User: The target is a DUF192 domain-containing protein from Myxococcia.

Target sequence: MKRGRIPCFTLMTALLVLACSNADSEPPPDAWVEIESKRIAVELAETPADQAKGLGYREDLPWNTGMYFTYDRPAFYSFWMKGMRFPIDIVWIRAGRIVDLHRDVPFEPGGNGPTLQPREIIDAVLEVPAGYAAANGWRIGNRVRLDRPNEASNPTH

Starting nanobody, numbered sequentially: QVQLVESGGGLVQAGGSLRLSCAASGSLFNILGMGWYRQAPGKERELVAAISNGTKTYYADSVKGRFTISRDNAKNTVYLQMNSLKPEDTAVYYCNFQEGYYDGGGGHPYDYWGKGTPVTVSS

Predicted structure:
Amino acid sequence: MKRGRIPCFTLMTALLVLACSNADSEPPPDAWVEIESKRIAVELAETPADQAKGLGYREDLPWNTGMYFTYDRPAFYSFWMKGMRFPIDIVWIRAGRIVDLHRDVPFEPGGNGPTLQPREIIDAVLEVPAGYAAANGWRIGNRVRLDRPNEASNPTH
Amino acid sequence: QVQLVESGGGLVQAGGSLRLSCAASGSLFNILGMGWYRQAPGKERELVAAISNGTKTYYADSVKGRFTISRDNAKNTVYLQMNSLKPEDTAVYYCNFQEGYYDGGGGHPYDYWGKGTPVTVSS
Repeated sequence: MKRGRIPCFTLMTALLVLACSNADSEPPPDAWVEIESKRIAVELAETPADQAKGLGYREDLPWNTGMYFTYDRPAFYSFWMKGMRFPIDIVWIRAGRIVDLHRDVPFEPGGNGPTLQPREIIDAVLEVPAGYAAANGWRIGNRVRLDRPNEASNPTH
Repeated sequence: QVQLVESGGGLVQAGGSLRLSCAASGSLFNILGMGWYRQAPGKERELVAAISNGTKTYYADSVKGRFTISRDNAKNTVYLQMNSLKPEDTAVYYCNFQEGYYDGGGGHPYDYWGKGTPVTVSS
């Protein structure tokens, strides 16, 4: 039995354990990001409201998860650590490739924290827990693929 | 409300130079990125040059080596020095103050555009 699971019989085993395991306490992610064969569950920040909300005032960001910001056009976007309660890695993306990386970006409790800019124009940003990029050997030039398994956020109107 | 005012456009002969300026006015700024776009008749608006709130710059391939973007943060002004102008540079030039999206507590992810300044390069 894996840790944190519903009481399922172990002998009924890996198949039933997966059916009984409690991924249902965690809603499915908006999307996945793949970098160098590492697949990360992400929330998407695509609208101005979601982008303004970001990760602010959250208590943590679980390992193997992130937030993926998308923009309609490339630019030198600057990010603040305003309202952040934990450090992060910021992955700056242009046309499906990492163009810059800021690791272990600190926060300032009760303050704005640092302002950060990429070295090149970008059209997307991936934010992950501090240390995640180093743990996975991510570097400038790596391919980034966004995988949208559904269009649940797509307005029909 | 932030307003952007472009100036410095006009008619110039091929091989000539122009310097465009764009000044921001209004109540407050979180204006972190600045750029110049252009739109020729019948074409889509294209990014020409951009500058970060530091010293990083971007240039479209069609203008590299001829155009230089710069900014004066004390005046909230961005400049585009255009040298060795060609007839294909003929367009309306728009400044844009690009905003960073806040990660965290919030902000105002506004894009601010000027009304444009026409540039005509004659042969």

Advisor: All structures and outcomes here are computed, not measured by experiment.

User: What is the expected effect of G100F with G105D?

Advisor: Binding is likely comparable to the starting design, which remains the reference. In CDR3, Gly100 has no stable contact, and Phe100 only grazes the target's Ser78 and Phe79. Asp105 gives up glycine's faint contact with target Lys82.

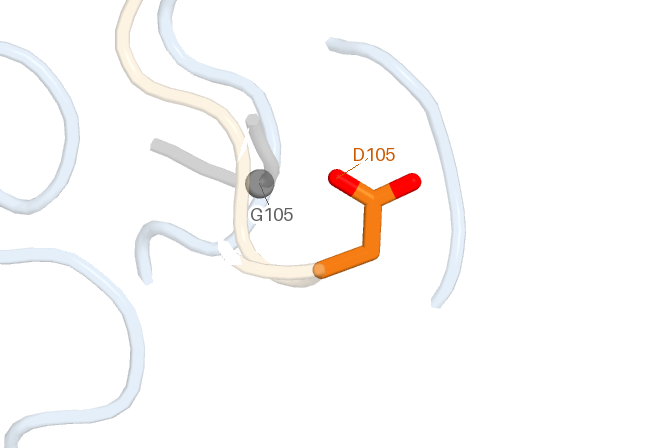
G105D, with the old binder overlaid on the new pose, old side chains gray and new ones orange; target residues, blue elsewhere, are too distant to be drawn. Each close-up shows one of several predicted models, with close polar atoms joined by dashes; only those that persist from model to model count as bonds in the text.

User: Is the K56Y and Y101T variant predicted to be the better binder?

Advisor: Yes, and it becomes the reference. In CDR2, Tyr56 lies against the target's Phe76 and Arg119 as lysine did, but an uncharged ring plausibly suits these aromatic and positive neighbors better. Thr101 rests on target Trp80, which Tyr101 only brushed, and the CDR3 backbone gains hydrogen bonds to target Lys53, Gly54 and Lys82. Neither mutation can be credited alone.

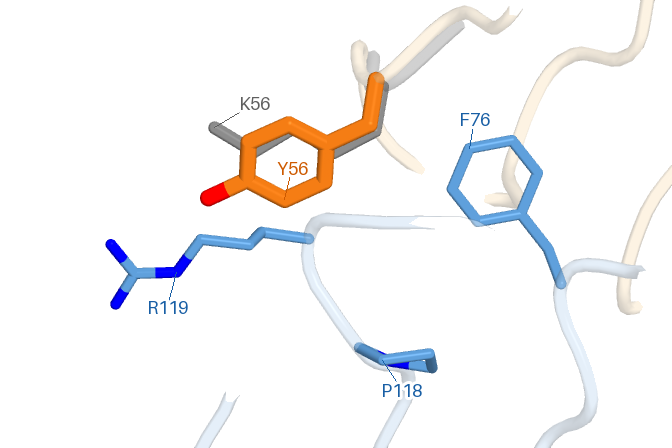
K56Y beside target Phe76, Pro118 and Arg119.

User: Will the target be bound less tightly after S52M and Y56R?

Advisor: Yes, much less tightly by prediction, so both are dropped. Met52 keeps serine's contact with target Phe76 and reaches Gln117. Arg56 hydrogen-bonds to the target's Pro118 backbone but leaves Phe76, and the binder's Asn53 loses its backbone hydrogen bond to Gln117. Losing the ring or crowding position 52 could each contribute.

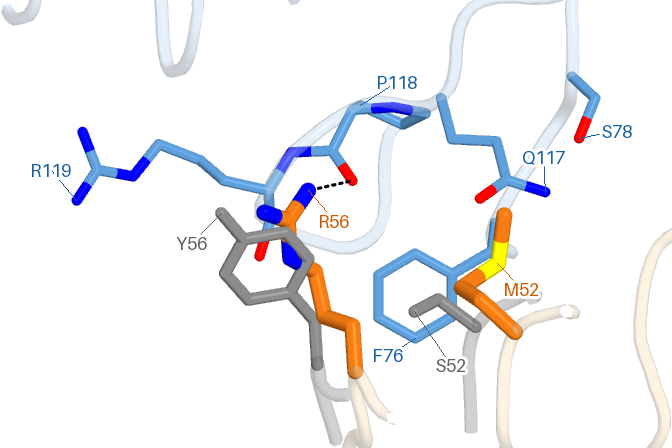
S52M and Y56R near target Phe76, Gln117, Pro118 and Arg119.

User: How should T101I with D111Y compare with the reference?

Advisor: Binding is likely impaired, and the reference stays. Ile101 leaves target Trp80 and only skims Ala52. Tyr111 hydrogen-bonds to target Tyr77 but gives up aspartate's salt bridge with Arg73, which also loses the binder's framework Tyr37. Leaving that arginine without these partners is a plausible cost, though the mutations are not separated.

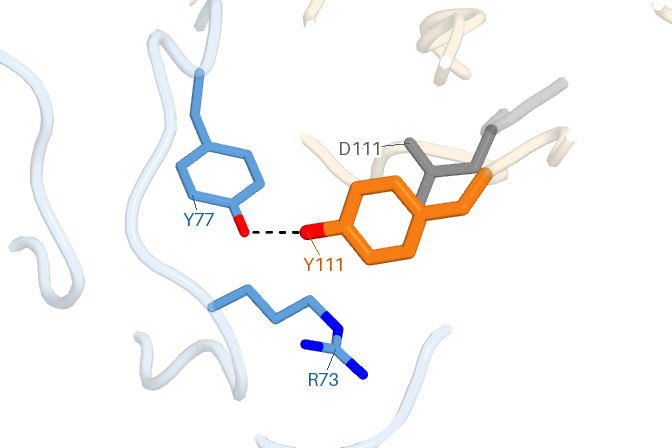
D111Y with target Arg73 and Tyr77.

User: Is G33Q predicted to bind better?

Advisor: Yes, predicted better, and it is carried forward. Gly33 in CDR1 only grazes target Gln117. Glutamine lies against the target's Ala75 and Phe76 and hydrogen-bonds to the Phe76 backbone. It probably fills vacant space while satisfying a polar backbone group.

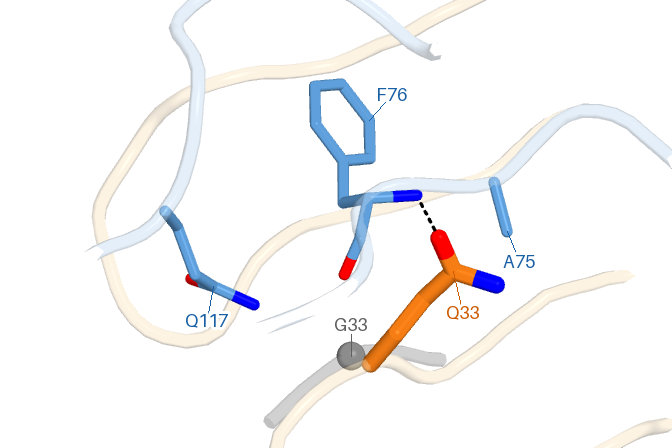
G33Q with target Ala75, Phe76 and Gln117.

User: Will Y58F with D103L loosen binding?

Advisor: No, the predicted binding is about as tight, and the reference is unchanged. Phe58 keeps tyrosine's contacts with target Phe76 and Ile121, suggesting that the ring matters more than the hydroxyl. Leu103 loses aspartate's hydrogen bond to target Tyr57, but retains the backbone bond to Ala52 and nestles against that residue, perhaps compensating.

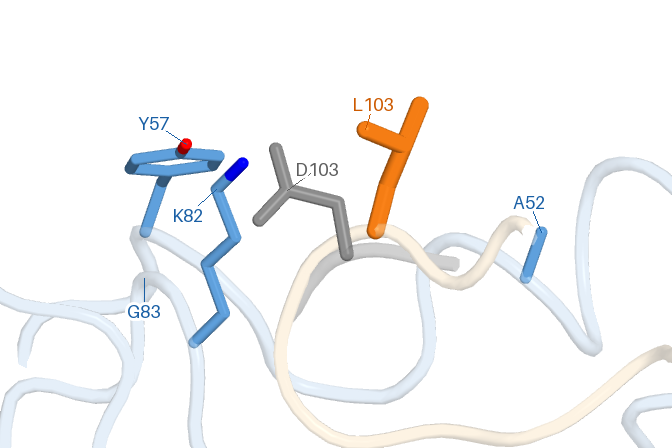
D103L near target Ala52, Tyr57 and Lys82.

User: What outcome is expected for G105L?

Advisor: Likely weaker binding than the reference, so glycine stays. Gly105 lies lightly along many target residues, including Lys53, Gly54, Trp80 and Lys82. Leucine makes no firmer contact, and the binder's Gly106 loses its backbone hydrogen bond to Trp80. The added bulk may displace the loop.

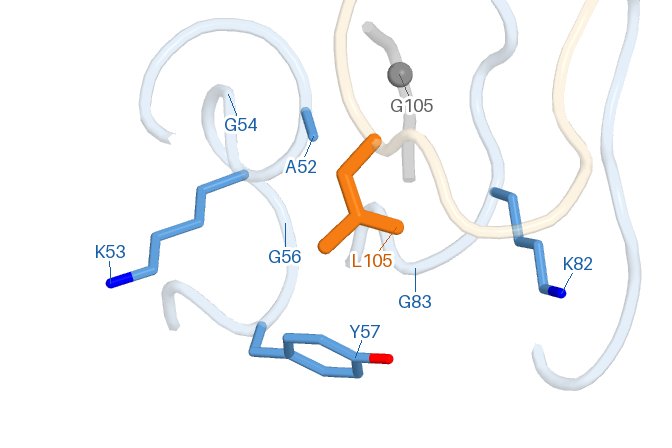
G105L near target Ala52, Lys53, Gly54 and Lys82, with the old binder overlaid on the new pose.

User: Is the G54L variant predicted to be better?

Advisor: No, predicted comparable, and it is not kept. Either residue at this CDR2 position only brushes target Gln117. The binder's Ser52 and Asn53 gain hydrogen bonds to Gln117 as the Asn53 backbone bond disappears, apparently an even trade.

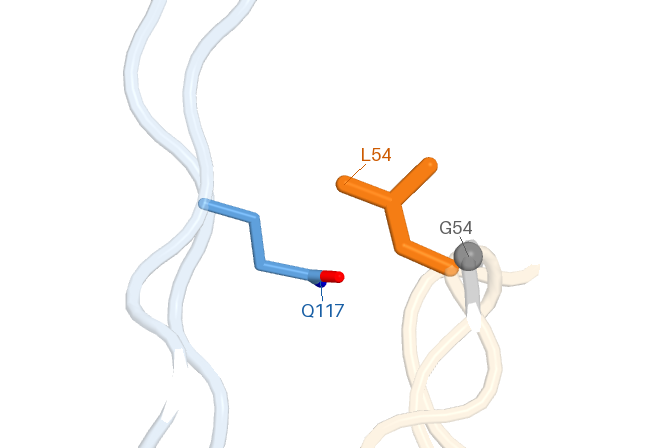
G54L beside target Gln117.

User: Will the target be held less tightly after I51T and Y56R?

Advisor: Yes, the predicted loss is large, and both are discarded. Position 51 has little contact with target Phe76 either way. Arg56 keeps Phe76 but loses tyrosine's contact with Pro118 and brings a positive charge close to target Arg119. The binder's Asn53 again loses its backbone bond to Gln117. Both Y56R variants fare much worse, which implicates arginine, although each carries another mutation.

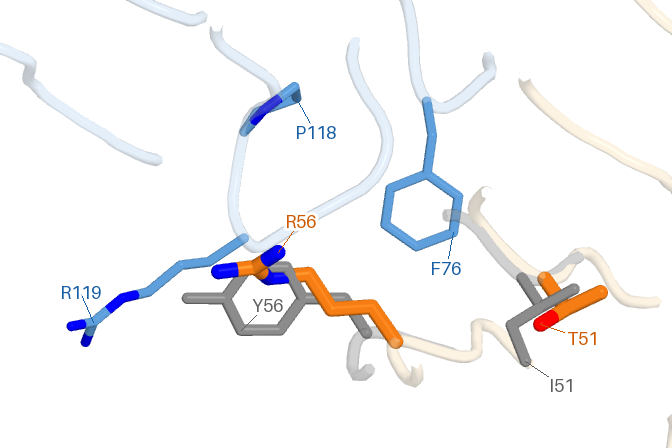
I51T and Y56R near target Phe76, Pro118 and Arg119.

User: How is G106F expected to compare?

Advisor: It likely impairs binding and is not adopted. The backbone hydrogen bond at 106 switches from target Trp80 to Ala52. The binder's Gly107 loses its bonds to target Gln51 and Tyr71, and His108 loses its packing against Gln51. Glycine probably permits a loop shape that phenylalanine disfavors.

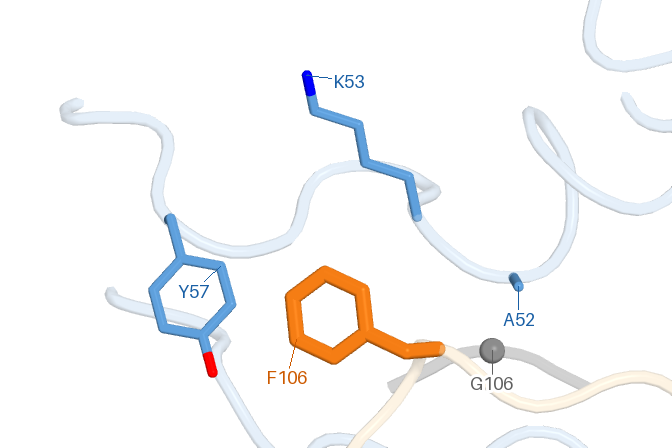
G106F near target Ala52, Lys53 and Tyr57, with the old binder overlaid on the new pose.

User: Is Q33N with H108Y predicted to be the better binder?

Advisor: No, predicted comparable, so the reference stands. The shorter Asn33 keeps the bond to the target's Phe76 backbone and trades Ala75 contact for a hydrogen bond to Ser78. Tyr108 covers the target's helical Pro48, Gln51 and Ala52 as histidine does, though without the hydrogen bond to Gln51. Both replacements preserve much of the original chemistry.

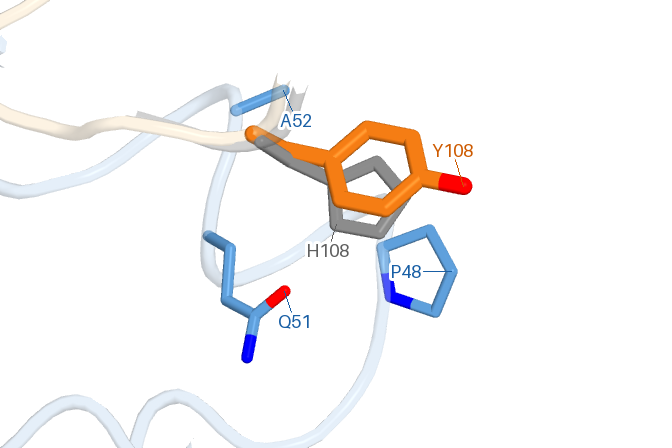
H108Y against target Pro48, Gln51 and Ala52.

User: Will H108I weaken binding?

Advisor: Yes, it is predicted to, so histidine stays. Isoleucine still meets target Pro48 and Gln51 but loses Ala52 and the Gln51 hydrogen bond. The binder's Gly106 also loses its bond to Trp80. Since the tyrosine variant holds up without the Gln51 bond, a flat ring may be what matters here.

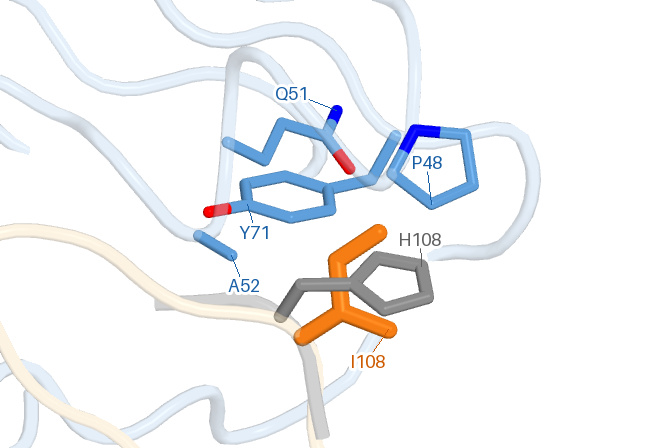
H108I with target Pro48, Gln51, Ala52 and Tyr71.

User: What is the expected outcome of G105W?

Advisor: Likely impaired binding, leaving the reference in place. Tryptophan replaces glycine's light contacts with real packing against target Ala52, Lys53, Gly54, Phe79 and Trp80. However, the binder's Gly106 and Gly107 lose their backbone bonds to Trp80 and Gln51, respectively. The extra contact apparently does not repay that loss.

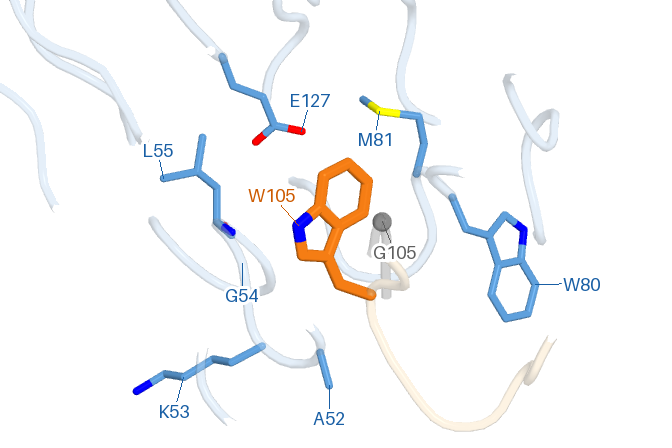
G105W among target Ala52, Lys53, Gly54 and Trp80.

User: Is L32V predicted to bind better?

Advisor: Yes, predicted better, and it becomes the reference. In CDR1, valine sits against target Ser78 and keeps the backbone hydrogen bond to Gln117, just as leucine does. The contacts do not explain the gain.

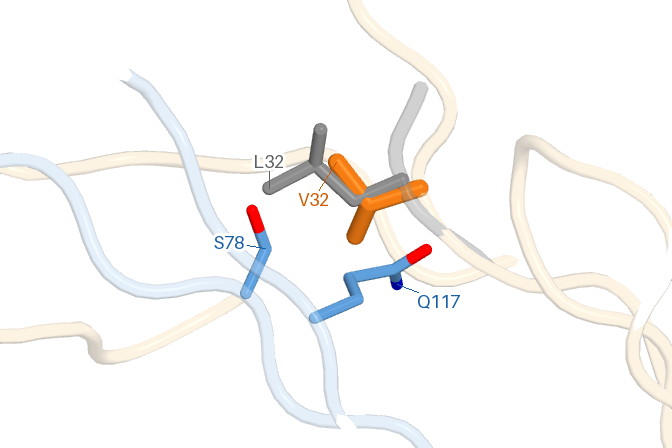
L32V with target Ser78 and Gln117.

User: Will G105L loosen binding in this new reference?

Advisor: Yes, predicted binding is less tight, and the mutation is dropped. Here the Gly105 backbone hydrogen-bonds to target Lys82. Leucine exchanges that for contact with target Leu55, Gly56 and Met84, and the binder's Gly106 again loses its bond to Trp80. The early G105D variant is tolerated, but its aspartate makes no stable contact, so the trouble may be bulk at the target surface.

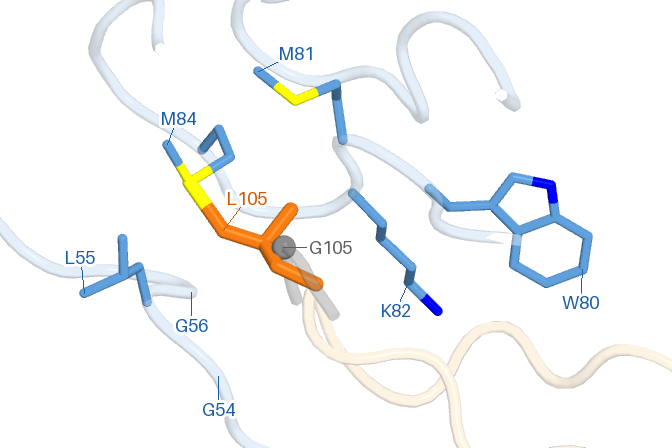
G105L near target Leu55, Gly56, Trp80, Lys82 and Met84.

User: How is G104W expected to fare against the reference?

Advisor: Binding is likely impaired, so it is not kept. Tryptophan reaches target Met84 and Glu127 but forfeits glycine's backbone bond to Lys82. The binder's Asp103 loses its bonds to target Ala52 and Tyr57, and Tyr102 leaves Trp80. A large side chain again seems to push the loop out of position.

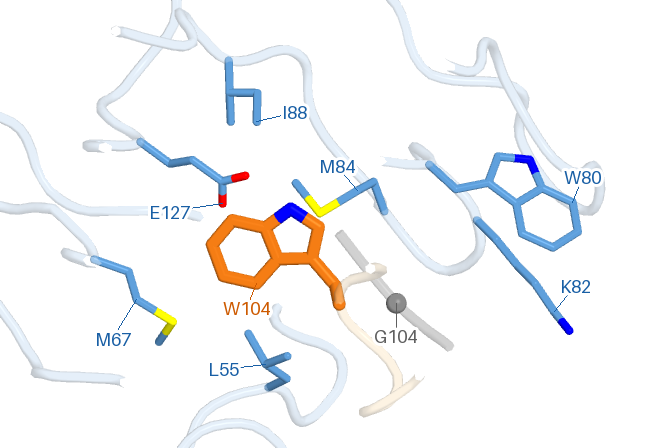
G104W near target Trp80, Lys82, Met84 and Glu127.

User: Which design is best overall?

Advisor: The one carrying L32V, G33Q, K56Y and Y101T. It is predicted to bind far better than the start, and its interface is modelled with confidence.

Final sequence: QVQLVESGGGLVQAGGSLRLSCAASGSLFNIVQMGWYRQAPGKERELVAAISNGTYTYYADSVKGRFTISRDNAKNTVYLQMNSLKPEDTAVYYCNFQEGTYDGGGGHPYDYWGKGTPVTVSS

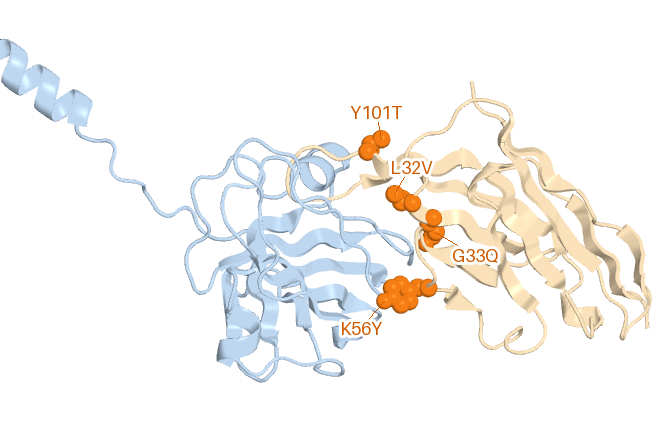
The final complex, with the target pale blue, the binder pale orange and the changed side chains as orange spheres.

User: What does this target want from a binder?

Advisor: The predictions favor surrounding target Phe76 with rings at binder positions 56 and 58, and an amide side chain at 33 that bonds to its backbone. Valine is preferred to leucine at 32, beside target Ser78, and the backbones of binder residues 32 and 53 hold Gln117. Target Arg73 appears best served by the binder's acidic Asp111 and by Tyr37.

In CDR3, the predictions favor Tyr102 against target Trp80, a ring at 108 against the target helix, and glycines at 104 to 107, whose backbones bond to target Lys82, Trp80, Gln51 and Tyr71. They argue against bulky residues at 104 to 106, isoleucine at 108 and, less certainly, arginine at 56 or giving up the Asp111 salt bridge.